# Shaping a minibinder against pyridoxal kinase

The target is pyridoxal kinase from Clostridia, possibly a single domain of it: MKRMLLIHDLCSVGKAAMMNMIPVLSVMGIEVCPLPTMLLSTHTGGFGKPEILPVPGNYLKESLRHFQRENITFDCVFVGYLGNVPMVETVLELLKTGPAPFVICDPIMGDHGKYYSNFDDSYREALCALLGEADLLLPNLTEAALLSGVPYEEGMTGEGLHAIVSRLCEMGMKKGIITGTNVGEHRIGMAIVEGGFVEQYTETEVLYQSHGTGDLFDAVLAGAILKGATLKEAAFQAHNFVAACLQEKAGQAGNERDGLPFEQLLGKLV

The starting design is a 76-residue minibinder: GKVDKKEIEEAIRLLKKAVKESAKNLGDDLNTLHYGQAKHFIKRFEKALKEGDEEELKEALKYGQLLIESHERSLQ

The site spans two stretches of the target. In one, loop residue T157 leads into a helix bearing G158, E159 and H162. In the other, a strand turns at G195 and G196 and returns through F197, V198 and E199. The binder's second helix reaches both stretches, while its third lies over F197 and its neighbours.

All structures and outcomes here are computed, with each effect inferred by comparing predicted interfaces, and none is measured. Each round alters the working design, the best so far.

## Round 1: L33V

With L33V, predicted affinity is severely compromised. Binder L33, in the second helix, rests against target G158 and H162, but the valine variant cannot be placed reliably. Glycine leaves the target's backbone exposed, and the shorter valine may fail to reach it. Leucine stays.

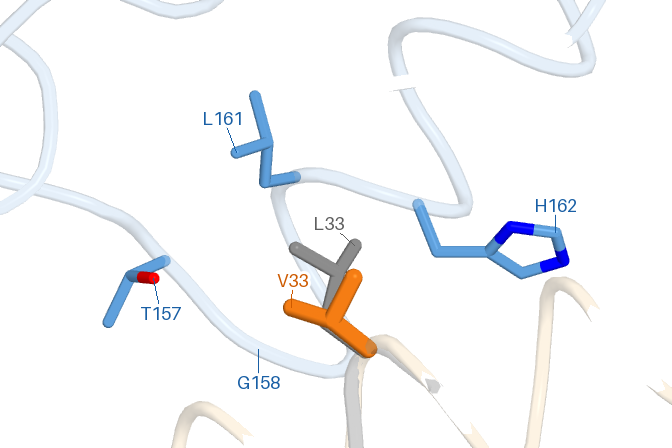
L33V laid onto the earlier pose near target G158 and H162, with the old side chain gray, the new one orange and target residues blue. These views use one predicted model apiece and draw its polar contacts as dashes; only those that persist from model to model count as bonds in the text.

## Round 2: L33I

L33I is predicted to strongly disfavor binding, and again no dependable pose emerges. Isoleucine matches leucine in size, so volume alone cannot explain both results. Valine and isoleucine both branch next to the backbone, which probably suits the helix and its fit against target G158 and H162 less well. L33 is retained.

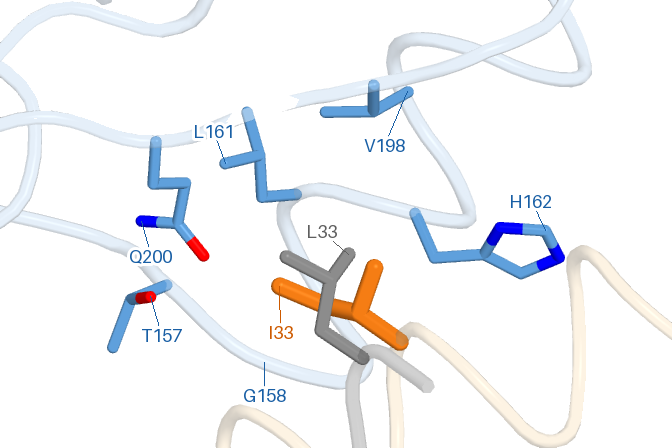
L33I near target G158, L161, H162 and V198.

## Round 3: F41W + L67V

After F41W + L67V, modelled affinity worsens sharply. Binder F41 and L67 meet target F197 from the second and third helices, with F41 also covering G196. The variant's placement is uncertain. Tryptophan may crowd the turn, or valine may leave a gap, but the pair cannot be separated. Both are dropped.

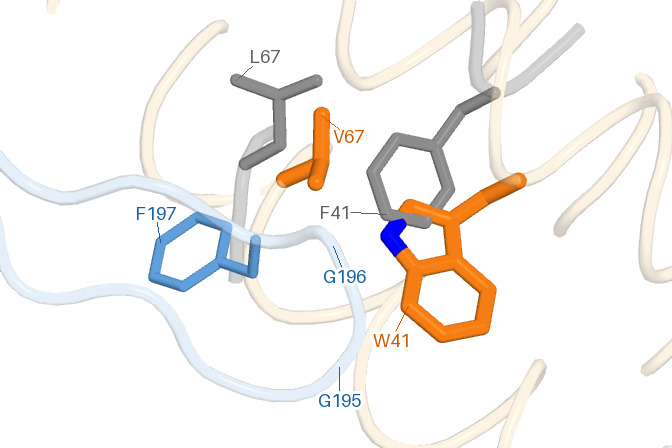
F41W + L67V beside target G195, G196 and F197.

## Round 4: Q37Y

The binder is changed by Q37Y, and a large impairment of binding is predicted. Binder Q37, in the second helix, lies against target V198 and hydrogen-bonds to its backbone. The tyrosine variant yields no trustworthy complex, perhaps because a bulky ring cannot reproduce the amide's bonding geometry. Glutamine remains.

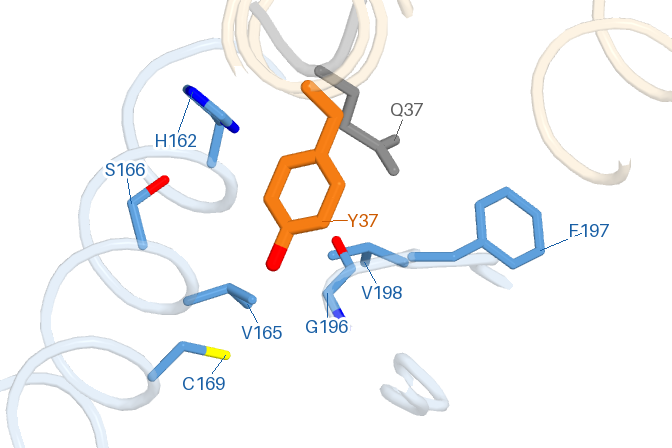
Q37Y laid onto the earlier pose near target H162, F197 and V198.

## Round 5: L67F

L67F is expected to stabilize the complex. Both side chains contact target F197, but the larger, aromatic phenylalanine plausibly fits that ring better. Elsewhere, binder L33 gains contact with target V198, while the backbone of binder G36 loses its hydrogen bond to H162. L67F enters the working design.

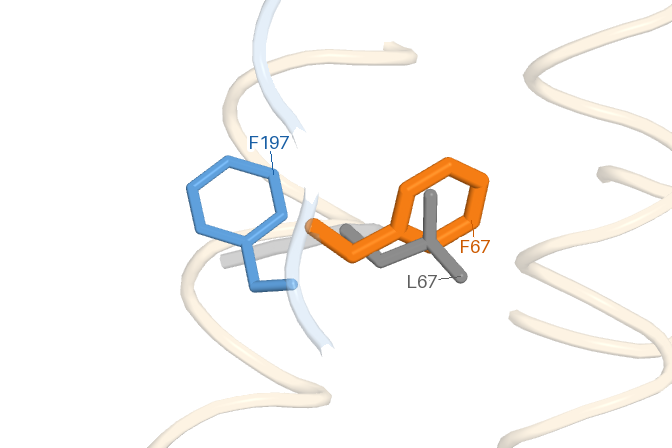
L67F beside target F197.

## Round 6: D29F

By the model's reckoning, the D29F variant is a much stronger binder than the working design. Binder D29, in the second helix, touches only target T157. Phenylalanine spreads across M156, T157, G158, L161, V183 and Q200, a largely nonpolar patch that presumably suits a ring better than a short, charged side chain.

The rest of the helix engages further too: binder T32 bonds to the backbone of target G158, L33 reaches L161, and G36 recovers its bond to H162. D29F is carried forward.

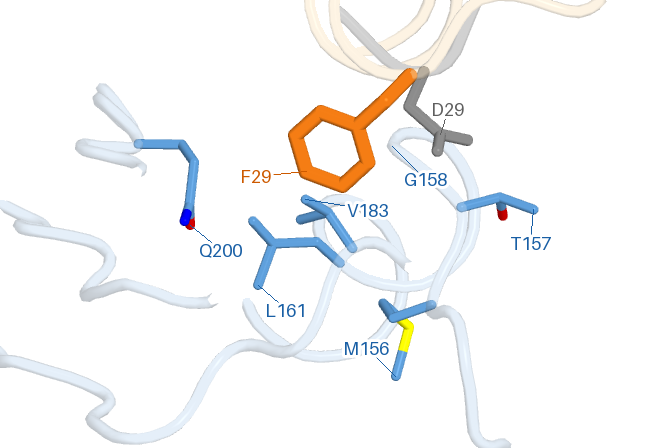
D29F among target M156, T157, G158, L161, V183 and Q200.

## Round 7: T32S

With T32S, predicted affinity is essentially unaltered. Like threonine, serine at this second-helix position touches target G158 and E159 and hydrogen-bonds to their backbone, suggesting that the hydroxyl matters more than the methyl. Binder Q37 loses its bond to G196 and its contact with F197, at no evident cost. The working design keeps T32.

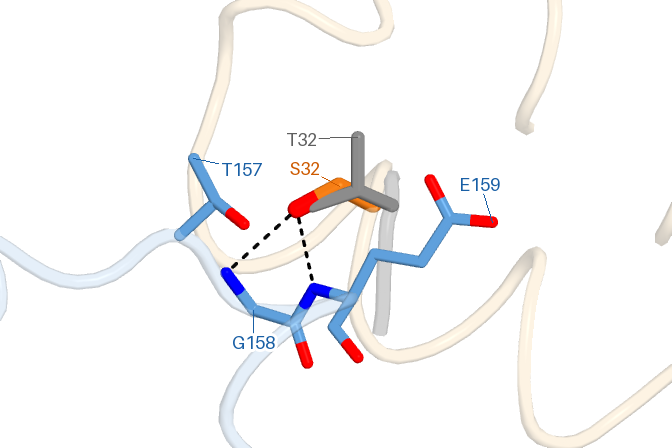
T32S near target T157, G158 and E159.

## Round 8: Q37K

Q37K is predicted to weigh heavily against binding. In the working design, binder Q37 bonds to the backbone of target G196 and V198 and nestles against F197 and V198. With lysine, the binder has no reliable placement. Lysine can donate hydrogen bonds but cannot accept them, and its charge may be costly to bury. It is discarded.

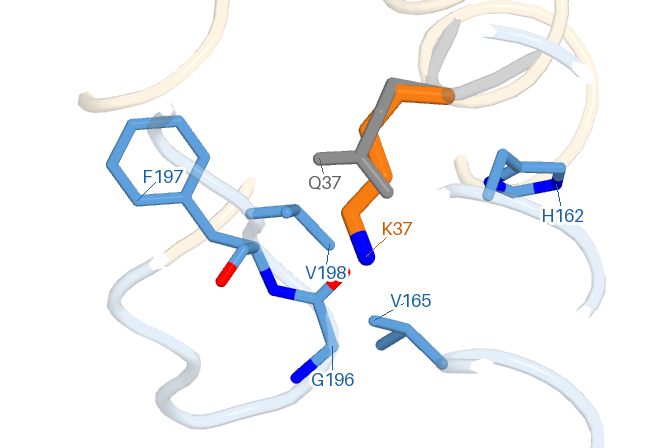
Q37K laid onto the earlier pose near target G196, F197 and V198.

## Round 9: L66K + S70V

After L66K + S70V, modelled affinity falls steeply. Binder L66 and S70, both in the third helix, flank target F197, and S70 hydrogen-bonds to E199. The variant shifts to another pose, where K66 bonds to the backbone of target P101 and forms a salt bridge with D135, and V70 only grazes K96 and G98.

Binder F29 loses M156 and G158, and T32 loses its bond to G158. The new polar contacts evidently do not make up for the move, and neither change is kept.

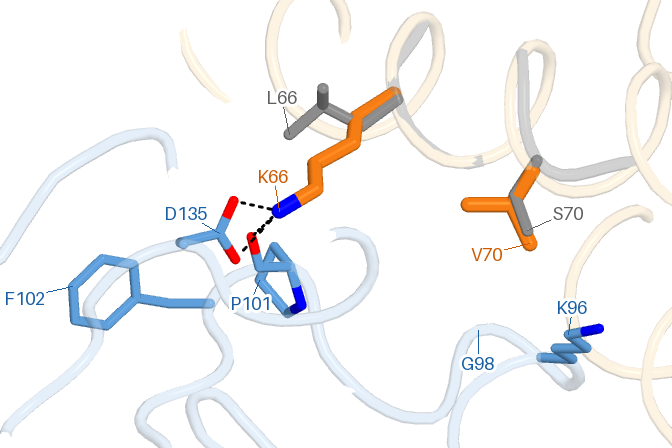
L66K + S70V, with the old binder laid onto the new pose, near target K96, G98, P101 and D135.

## Round 10: F29I + H40Y

The binder is changed by F29I + H40Y, and weaker binding is predicted. Of the broad patch under binder F29, isoleucine touches only target V183, and L33 loses L161. Further along the second helix, Y40 keeps histidine's contact with target H162 and adds G196. The shrunken footprint at position 29 is a plausible cause, though neither change is isolated. F29 and H40 stay.

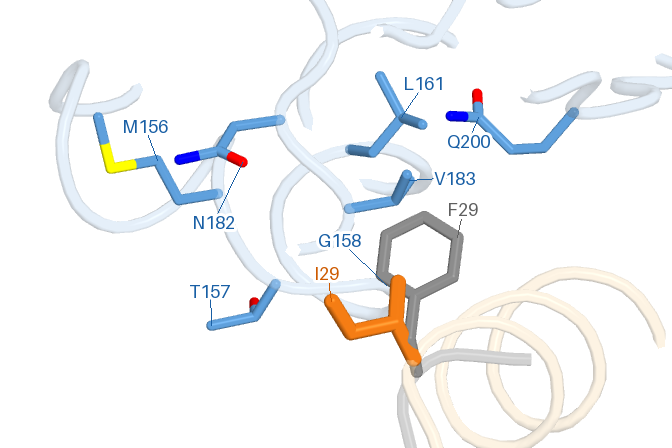
F29I near target M156, T157, L161, V183 and Q200.

## Round 11: R44Q + S70L

R44Q + S70L is expected to greatly destabilize the complex. Binder R44, in the second helix, bonds to the backbone of target G195, while S70 meets F197 and E199. The variant's pose is unresolved. Glutamine may be too short to reach the turn, or leucine too large for serine's space. Both are set aside.

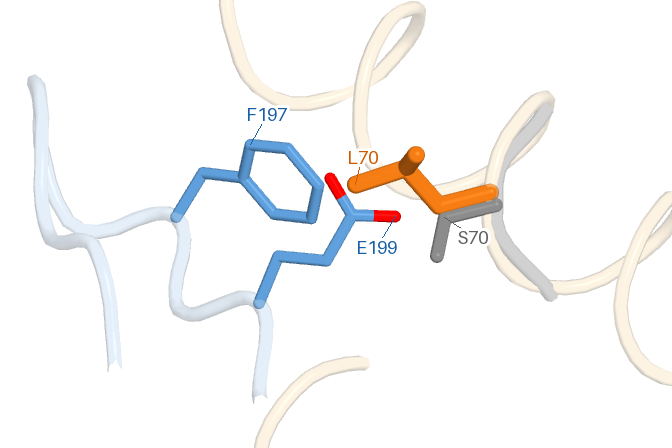
S70L laid onto the earlier pose beside target F197 and E199.

## Round 12: S70V

By the model's reckoning, S70V binds about as well as the working design. Valine gives up the hydrogen bond to target E199 but leans on both F197 and E199. Binder R73 loses its salt bridge to E199, and F41 its contact with G196. Those interactions appear dispensable here, and the tolerance of valine points to L66K as the likely liability in round 9. S70 is retained.

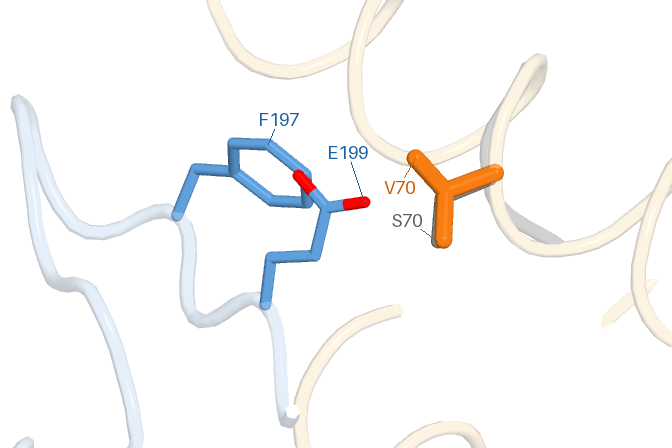
S70V beside target F197 and E199.

## Round 13: Q37E

With Q37E, predicted affinity is badly compromised, and no credible pose is found. Glutamate has nearly glutamine's shape, but is charged and lacks its donor group. Together with the tyrosine and lysine results, this suggests that the backbone of target G196 and V198 calls for a neutral amide. Q37 stays.

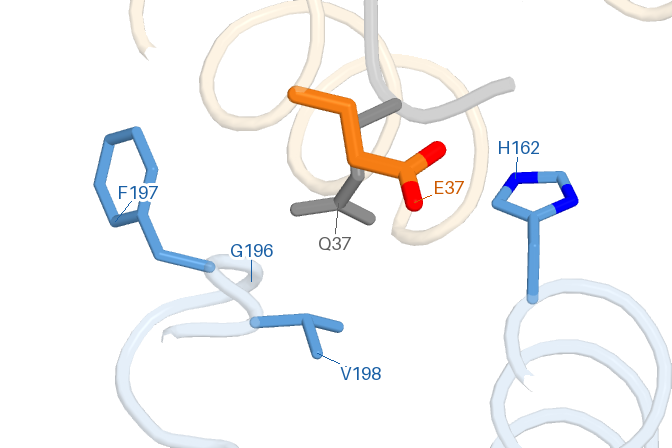
Q37E near target H162, G196, F197 and V198.

## Round 14: F41L + E59K

F41L + E59K is predicted to strongly disfavor binding. Binder F41 covers target G196 and F197, whereas E59, in the third helix, only brushes G195. The variant cannot be positioned with confidence. Losing the ring seems the likelier cause, but the charge reversal cannot be excluded. Neither change is adopted.

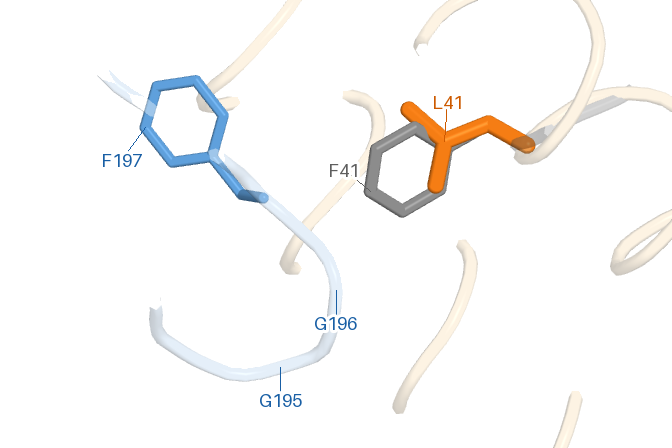
F41L laid onto the earlier pose near target G195, G196 and F197.

## Round 15: T32S + G36Y

After T32S + G36Y, modelled affinity improves. Binder S32 keeps the hydrogen bonds to the backbone of target G158 and E159, though it no longer packs against E159. A helical turn away, G36 offers only a backbone bond to H162. Tyrosine replaces this with a hydrogen bond to E159 and packing against E159 and H162.

Because T32S alone is neutral in round 7, the gain probably comes from tyrosine filling the space that glycine leaves open. Both changes are kept.

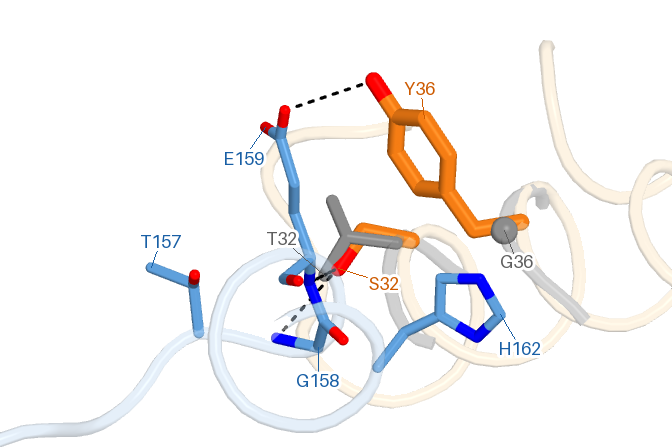
T32S + G36Y near target G158, E159 and H162.

## The final design

The best design overall carries D29F + T32S + G36Y + L67F: GKVDKKEIEEAIRLLKKAVKESAKNLGDFLNSLHYYQAKHFIKRFEKALKEGDEEELKEALKYGQLFIESHERSLQ

It is predicted to bind far better than the starting design, with a confidently modelled interface.

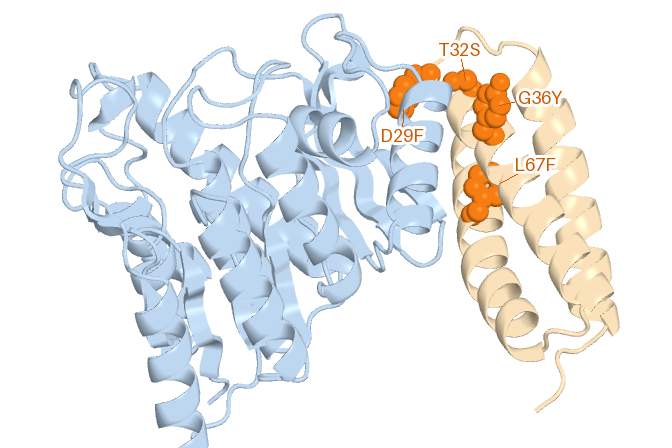
The final complex, with the target pale blue, the binder pale orange and side chains that differ from the start as orange spheres.

## What the target wants

Along the binder's second helix, the predictions favor phenylalanine at 29 for the patch around target M156 and V183, a small hydroxyl-bearing residue at 32, leucine at 33 over G158, and tyrosine at 36 against E159 and H162. Position 37 favors glutamine, whose amide bonds to the backbone of G196 and V198 and, in the final design, to H162.

Around target F197, they favor a nonpolar cluster of binder F41, L66 and F67, though F41 and L66 are varied only in pairs. Binder Y63, never varied, joins this cluster and bonds to E194. Position 70 accepts serine or valine.

The predictions argue against valine or isoleucine at 33, a charge or bulky ring at 37 and, less certainly, a smaller side chain at 29 or lysine at 66.